Student: What is the target, and where does the binder sit on it?

Tutor: It is the high-potential iron-sulfur protein of Caballeronia mineralivorans, possibly just one domain of it. The binder, a nanobody, sits against a short helical stretch and several nearby loops.

Student: Here is the target sequence: MKPSRRHFILRTASLISACVPGANAFAETGSVSESDLTARLLSYRIDATSVDKAEHPKYVSGQVCANCRHYKGLAADRSGPCAIFLGEFVSANGWCSVYGKIER

And here is the starting nanobody: EVQLVESGGGVVQPGGSLRLSCAASGSISAEIISAWYRQAPGKQRELVALIVGIPDAASADSVKGRFTISRVNAKDTVYLQMNSLRPEDTALYYCYMLDYAKPDGPAYWGQGTLVTVSS

The two are predicted to dock like this:
Amino acid sequence: MKPSRRHFILRTASLISACVPGANAFAETGSVSESDLTARLLSYRIDATSVDKAEHPKYVSGQVCANCRHYKGLAADRSGPCAIFLGEFVSANGWCSVYGKIER
Amino acid sequence: EVQLVESGGGVVQPGGSLRLSCAASGSISAEIISAWYRQAPGKQRELVALIVGIPDAASADSVKGRFTISRVNAKDTVYLQMNSLRPEDTALYYCYMLDYAKPDGPAYWGQGTLVTVSS
Repeated sequence: MKPSRRHFILRTASLISACVPGANAFAETGSVSESDLTARLLSYRIDATSVDKAEHPKYVSGQVCANCRHYKGLAADRSGPCAIFLGEFVSANGWCSVYGKIER
Repeated sequence: EVQLVESGGGVVQPGGSLRLSCAASGSISAEIISAWYRQAPGKQRELVALIVGIPDAASADSVKGRFTISRVNAKDTVYLQMNSLRPEDTALYYCYMLDYAKPDGPAYWGQGTLVTVSS
């Protein structure tokens, strides 16, 4: 029985960048930054709870990308593609000013 | 089906100005994100400016202060006012519209209008 060999190899390999094909293309297909042009205009926040309700009266607690009609990721994922950001990944717990709740 | 028609491209000297127009034909909602993208030869397409349905607009840092996007509500016509043009602004300019009112968020692209900045 040779179980230890695979566990050691995986731990030493550090899968941070090597797990993703095209790691050198992260900037083109990566996650949306709050400083990106579209993100700034749409007031995108990685964490919806950081949204200033005084600046964004339409924001209601509980609104997140994960329940937004434009979010195309899975509900259990930490992030997923968003149609508003041309398929770039947004935080599932994020929010932006063009949020639209998923209809049942 | 919605079609976007760009106009206003052309040849201009450095320091000159152009105004690009993008007109949508067909039925689109009031909840639209509109943008201009550009692609220079051998370069990747890049966002130049965008505007959301309310007049919240922004331009990319490379053109900030020189290019201004604007919108006419009645026709969903989008403009790009381009001032102080430089040779590096030479590119094919594309109009883009995204209807974010709909679950699928349909997006539309124009065919592009060429801007050439040279003497």

Tutor: Numbering runs sequentially along each chain, without an antibody scheme. Every structure and outcome here is a computed prediction, with no lab measurement behind it. Each mutant is built on the current lead, the best design so far, and compared with it.

Student: Does L50I weaken or strengthen the nanobody's association with the target?

Tutor: Neither, by prediction, so the starting design stays. Leu50, in CDR2, rests against the target's Thr38 and Leu41. Isoleucine keeps both and also reaches Leu37, but this exchange of similar hydrophobic side chains brings no clear gain.

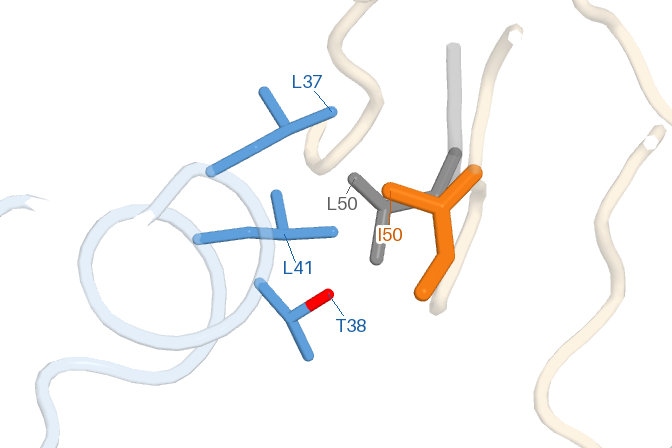
L50I beside target Leu37, Thr38 and Leu41, with the old side chain gray, the new one orange and target residues blue. Dashes in these pictures mark polar contacts in a single prediction; the text counts only contacts that most of the models share.

Student: Briefly: L50R/D56N and binding?

Tutor: Predicted to impair it. Leu50 lies on the target helix and Asp56, also in CDR2, only grazes target Leu41, but the mutant cannot be placed reliably. A charged arginine against that hydrophobic surface is a plausible cause, though the two mutations aren't separated.

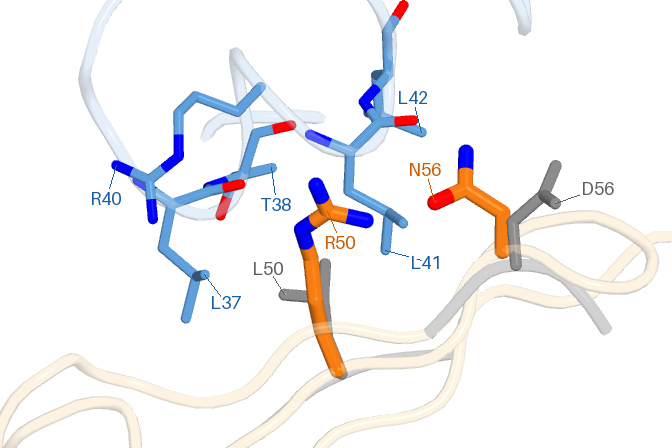
L50R/D56N laid onto the earlier design's pose, with target Leu37, Thr38, Arg40, Leu41 and Leu42.

Student: Where does A101R/P103L land relative to the current lead?

Tutor: Below it in the prediction, with an uncertain binding position. In CDR3, Ala101 makes a backbone hydrogen bond to target Arg69, and Pro103 brushes target Arg69 and Lys72. A new arginine might be repelled by these positive residues, or losing proline might loosen the loop.

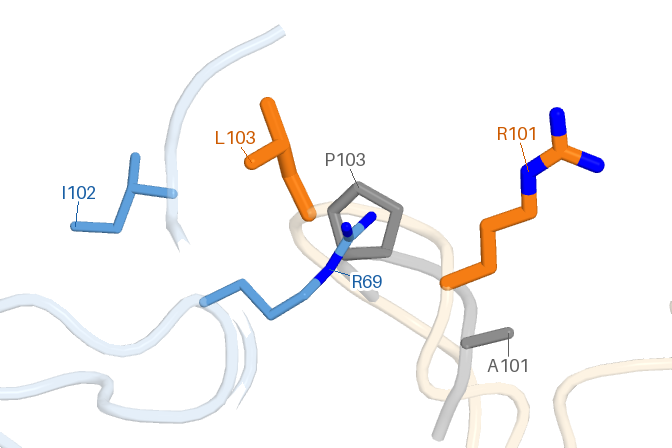
A101R/P103L with target Arg69 and Ile102.

Student: How would D56K/G105V change the interaction with the target?

Tutor: It is predicted to strengthen it, and this mutant becomes the current lead. Where Asp56 hardly reached target Leu41, lysine lies against it and hydrogen-bonds to its backbone. Gly105 in CDR3 had no lasting contact, whereas valine meets target His70 and Ala83. The nanobody's Tyr100 also gains a backbone hydrogen bond to target Arg69. Both new side chains add contact, so either or both may be responsible.

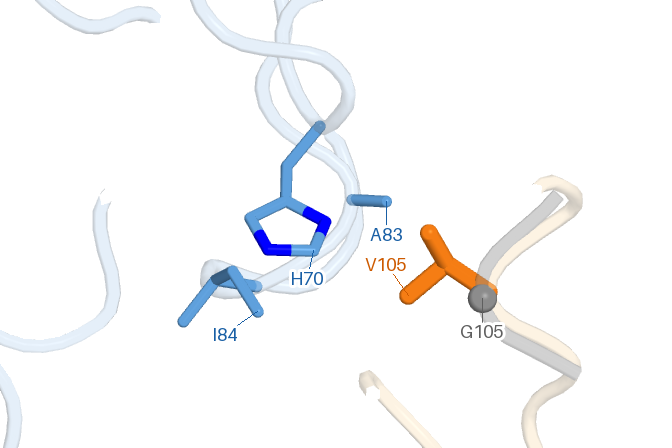
G105V with target His70, Ala83 and Ile84.

Student: Does L98M/A101N weaken or strengthen the association?

Tutor: It is expected to do neither, and is not kept. In CDR3, methionine retains Leu98's contact with target Ile84 and adds Ala83, while Asn101 only skims target Arg69, as alanine does in the current lead. Other contacts are traded: Tyr100's backbone bond moves from target Arg69 to His70, and Pro103 gains Arg69, but Leu50 loses target Leu37 and Val105 loses His70.

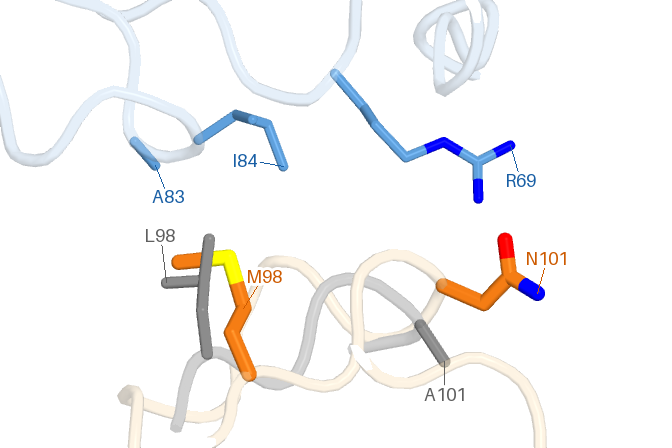
L98M/A101N with target Arg69, Ala83 and Ile84.

Student: Briefly: Y100K and binding?

Tutor: Predicted to impair it severely. Tyr100 in CDR3 lies against target Ile84 and Val98, besides making its backbone bond to Arg69. With lysine, the model finds no trustworthy arrangement. Lysine could offer the same backbone, so the likely trouble is replacing a broad ring with a flexible, charged chain on a hydrophobic patch.

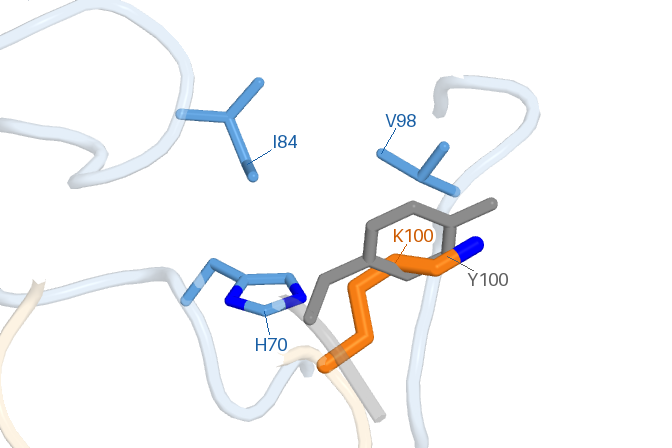
Y100K with target His70, Ile84 and Val98.

Student: Where does S59T land against the current lead?

Tutor: On par in the prediction, so Ser59 stays. Serine and threonine alike only brush target Leu37 from this CDR2 position. Elsewhere, the nanobody's Ile33 loses target Ile84 and its Tyr37 loses target Leu86, with no evident cost.

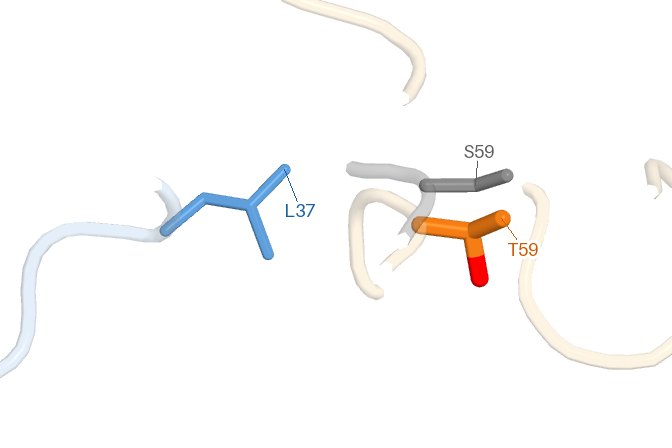
S59T with target Leu37.

Student: How would V52L/A58E change the interaction?

Tutor: It would strengthen it, according to the model, and both CDR2 mutations are carried forward. Leu52 covers target Leu41 and Leu42, as valine did. Ala58 touched target Leu37, whereas glutamate lies along Arg40 and Leu41 and forms a salt bridge with Arg40. The nanobody's Lys56 gains a hydrogen bond to target Ser43. Against that, its Lys64 comes near the like-charged Arg40, and Ile33 and Tyr37 lose target Ile84 and Leu86. The salt bridge is an appealing explanation, but it is not isolated from the larger leucine.

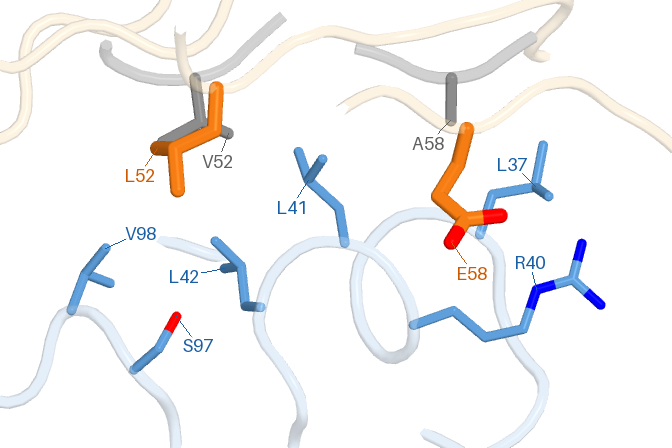
V52L/A58E with target Leu37, Arg40, Leu41, Leu42, Ser97 and Val98.

Student: Does K56Y weaken or strengthen the association?

Tutor: It is predicted to weaken it. Lys56 rests on target Leu41 and hydrogen-bonds to that residue's backbone and to Ser43. Tyrosine makes neither bond and scarcely reaches Leu41. The nanobody shifts, and Leu52 loses target Leu42 while Glu58 loses its packing against target Arg40. This suggests that a long, flexible hydrogen-bond donor suits the end of the helix better than a rigid ring.

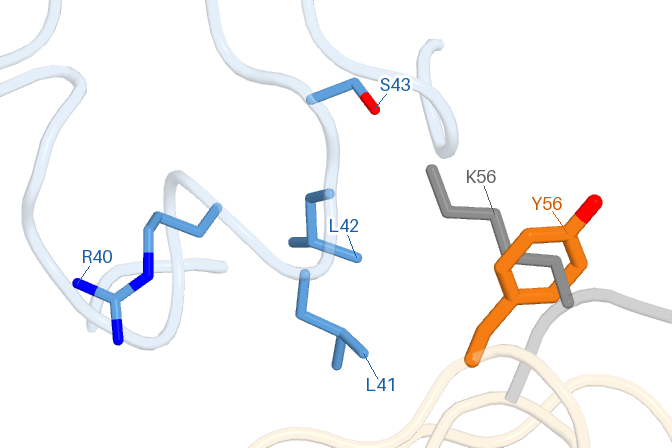
K56Y with target Arg40, Leu41, Leu42 and Ser43.

Student: Briefly: L52F/L98N and binding?

Tutor: A large predicted loss, leaving no dependable model of the complex. Leu52 normally covers target Leu41 and Leu42, and Leu98 meets target Ile84. Phenylalanine might crowd the first patch, or polar asparagine might be a poor partner for the second. This pair alone cannot say which.

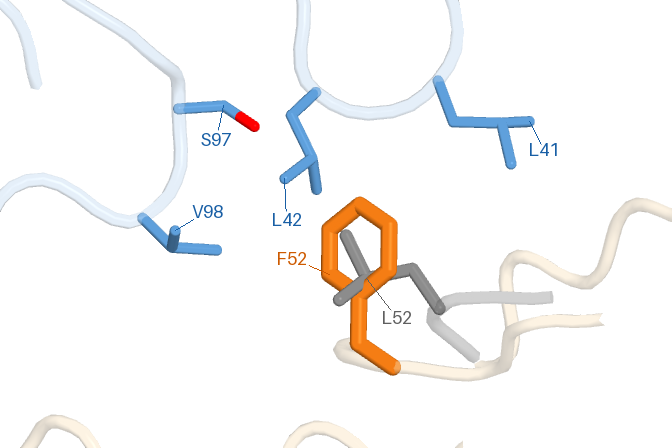
L52F with target Leu41, Leu42, Ser97 and Val98.

Student: Where does K56Y/Y100D land relative to the current lead?

Tutor: Far below it in the prediction, and its placement is unreliable. It gives up the lysine that bonds to target Leu41 and Ser43, and the ring that covers target Ile84 and Val98. K56Y alone costs less, so aspartate probably adds harm, as one would expect of a short, charged group facing hydrophobic residues.

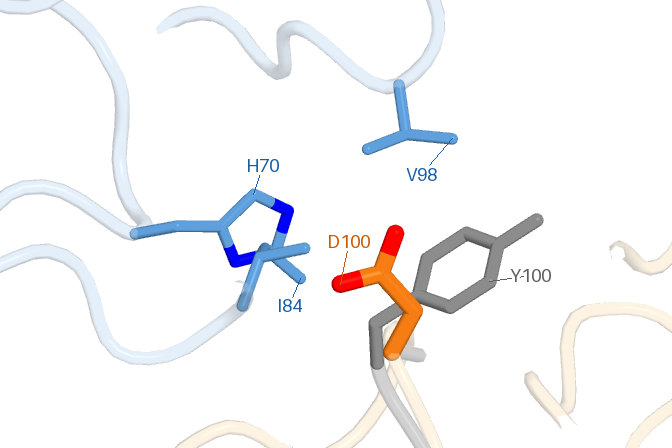
Y100D laid onto the earlier design's pose, with target His70, Ile84 and Val98.

Student: How would L52M change the interaction?

Tutor: It likely wouldn't change it, by prediction, so leucine stays. Methionine lies against the same target Leu41 and Leu42. That surface seems to accept hydrophobic side chains of different shapes.

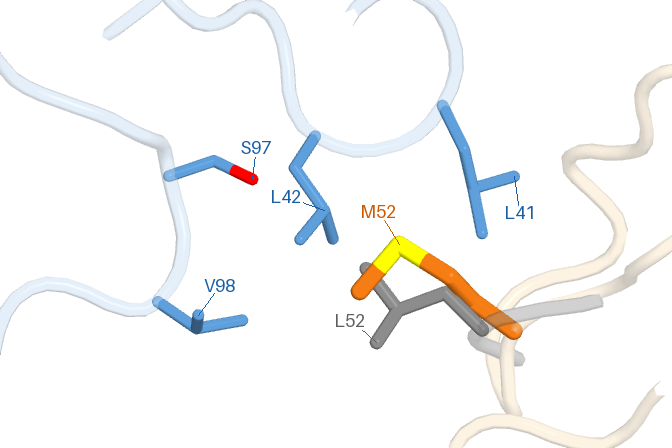
L52M with target Leu41, Leu42, Ser97 and Val98.

Student: Does A57T/K102Y weaken or strengthen the association?

Tutor: It strengthens it in the model, making this the current lead. The direct contacts explain little. Thr57 in CDR2 only grazes target Leu41, as alanine did, and Tyr102 in CDR3 just brushes target Arg69 and His70, where lysine had no stable contact. Nearby, though, Tyr100 and Pro103 gain backbone hydrogen bonds to target His70 and Lys72 respectively, and Val105 reaches target Ile84. CDR3 may sit better, perhaps with less positive charge near Arg69, but neither mutation can take sole credit.

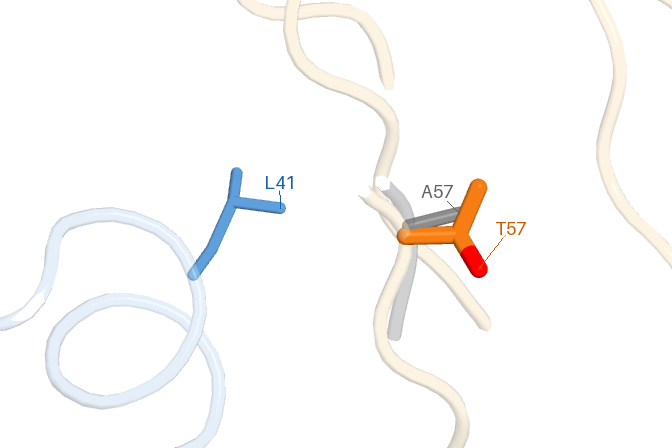
A57T beside target Leu41, with the old binder laid onto the new pose.

Student: Briefly: L50I/Y102H and binding?

Tutor: Expected to impair it. Ile50 keeps target Thr38 and Leu41 but drops Leu37, and His102 lacks even tyrosine's light contacts. Pro103 gains target His70, yet Tyr100 loses target Ile84, and the backbone bonds from Ala101 to target Arg69 and from Pro103 to target Lys72 disappear. L50I alone was neutral in the starting design, so suspicion falls on histidine unsettling CDR3, although the background has changed.

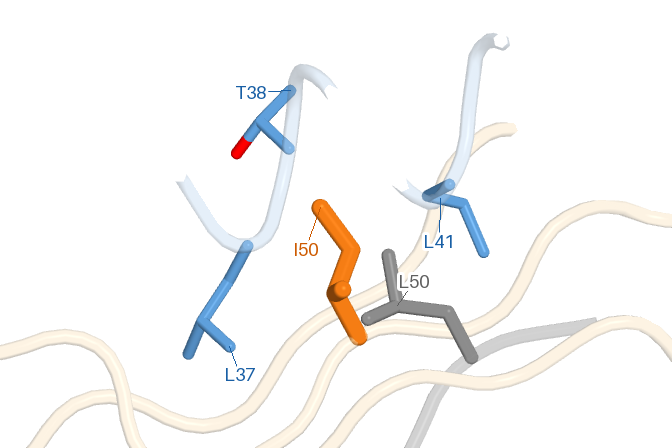
L50I with target Leu37, Thr38 and Leu41.

Student: Where does L50M/L52F land?

Tutor: On par with the current lead in the prediction, so both leucines stay. Met50 keeps target Leu37, Thr38 and Leu41, Phe52 keeps target Leu41, Leu42 and Val98, and the nanobody's Glu58 adds target Leu37. Since phenylalanine fits here, asparagine becomes the likelier cause of the L52F/L98N loss, though the surrounding residues differ.

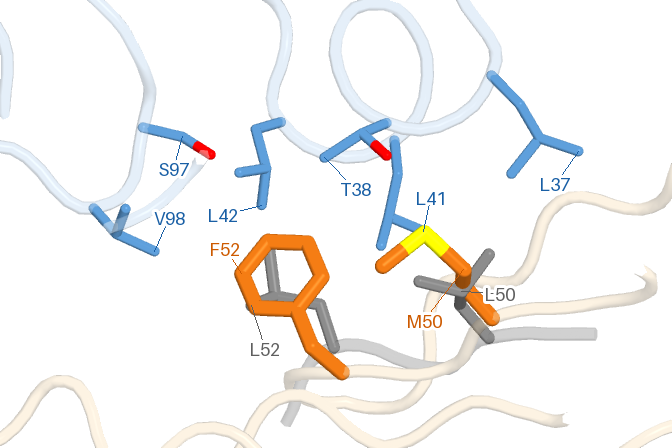
L50M/L52F with target Leu37, Thr38, Leu41, Leu42, Ser97 and Val98.

Student: How would A107Q change the interaction?

Tutor: The prediction is that it wouldn't, and it is not kept. Ala107 in CDR3 has no consistent contact. Glutamine reaches target Leu86, but the nanobody's Tyr96 loses that same residue, so one contact appears simply to replace another.

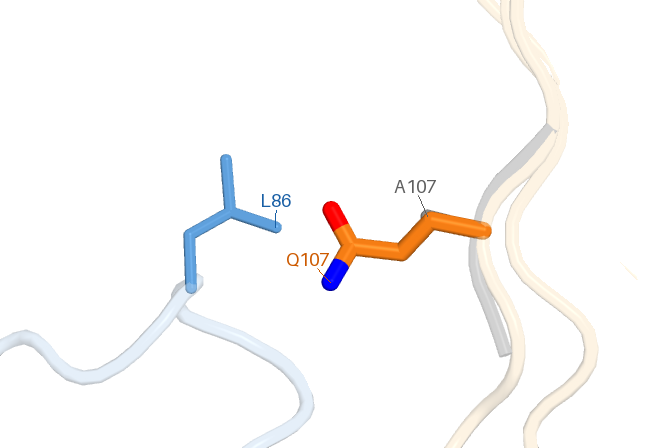
A107Q beside target Leu86, with the old binder laid onto the new pose.

Student: Does Y96L weaken or strengthen the association?

Tutor: It is predicted to strengthen it, and joins the current lead. Tyr96, at the base of CDR3, presses against target Leu86, while leucine hardly reaches it. The contacts don't explain this gain. A smaller side chain might let the neighbours settle, but that is conjecture.

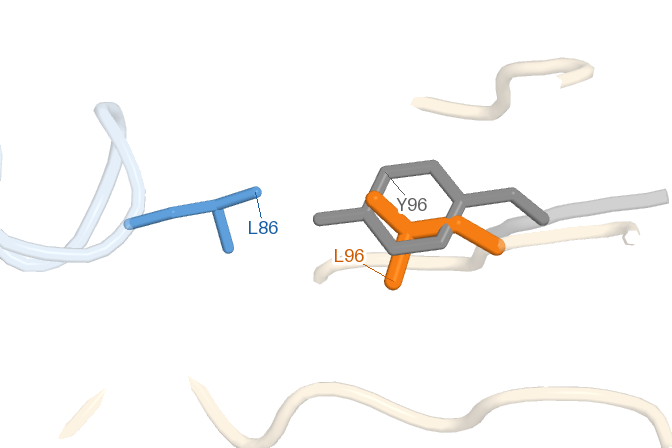
Y96L with target Leu86.

Student: Briefly: E31I/Y100T and binding?

Tutor: Predicted to impair it. Position 31 in CDR1 makes no lasting contact as either residue. Thr100 keeps target Ile84 but loses tyrosine's contact with Val98 and its backbone bond to His70. Pro103 picks up a backbone bond to target His70, while Ile33 loses target Ile84. Threonine is probably too short to span the patch, though an indirect effect of E31I remains possible.

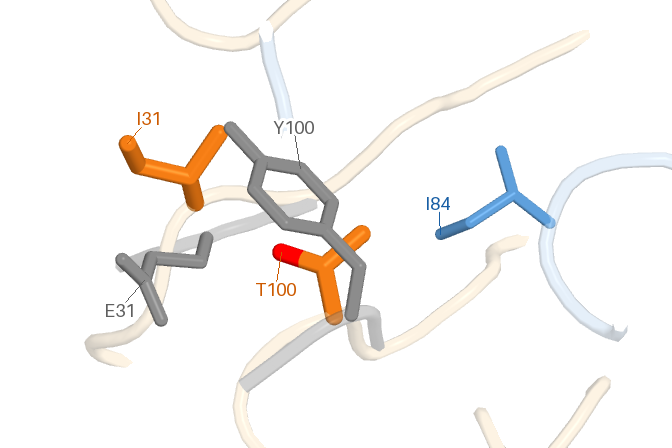
E31I/Y100T near target Ile84, with the old binder laid onto the new pose.

Student: Which design comes out best overall?

Tutor: The one carrying V52L/D56K/A57T/A58E/Y96L/K102Y/G105V. It is predicted to bind far better than the start, and its interface is modelled with confidence.

Its sequence is: EVQLVESGGGVVQPGGSLRLSCAASGSISAEIISAWYRQAPGKQRELVALILGIPKTESADSVKGRFTISRVNAKDTVYLQMNSLRPEDTALYYCLMLDYAYPDVPAYWGQGTLVTVSS

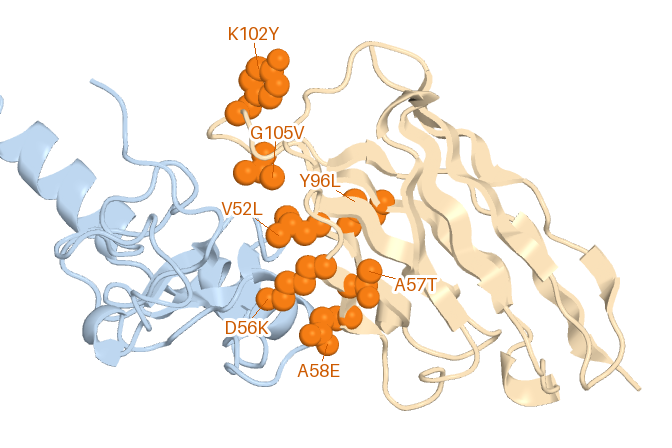
The whole final complex, with the target pale blue, the nanobody pale orange and side chains that differ from the start as orange spheres.

Student: So what does this target want from a binder?

Tutor: The predictions favor hydrophobic cover on two patches, with polar contacts at their edges. On the target helix, Leu37, Thr38, Leu41 and Leu42 are covered by the nanobody's Ile33, Leu47, Leu50 and Leu52. Positions 50 and 52 tolerate other hydrophobic side chains without gaining from them. At the edge, the favored design has Lys56 donating hydrogen bonds to target Ser43 and the backbone of Arg40 and Leu41, and Glu58 pairing with Arg40.

On the target loops, the predictions favor tyrosine at nanobody position 100, spanning target Ile84 and Val98, since every mutant replacing it fares worse. Beside it, Val105 meets target His70, Ala83 and Ile84, and Leu98 ends up against target Leu86. The CDR3 backbone bonds to target Arg69, His70 and Lys72, and the nanobody's Asp104 forms a salt bridge with Lys72. Tyr102 and Leu96 belong to the favored design despite making little direct contact.

The clearest things to avoid in the nanobody are lysine at 100 and tyrosine at 56. Paired mutations also argue, less firmly, against aspartate or threonine at 100, arginine at 50, asparagine at 98, histidine at 102, and arginine at 101 together with leucine at 103.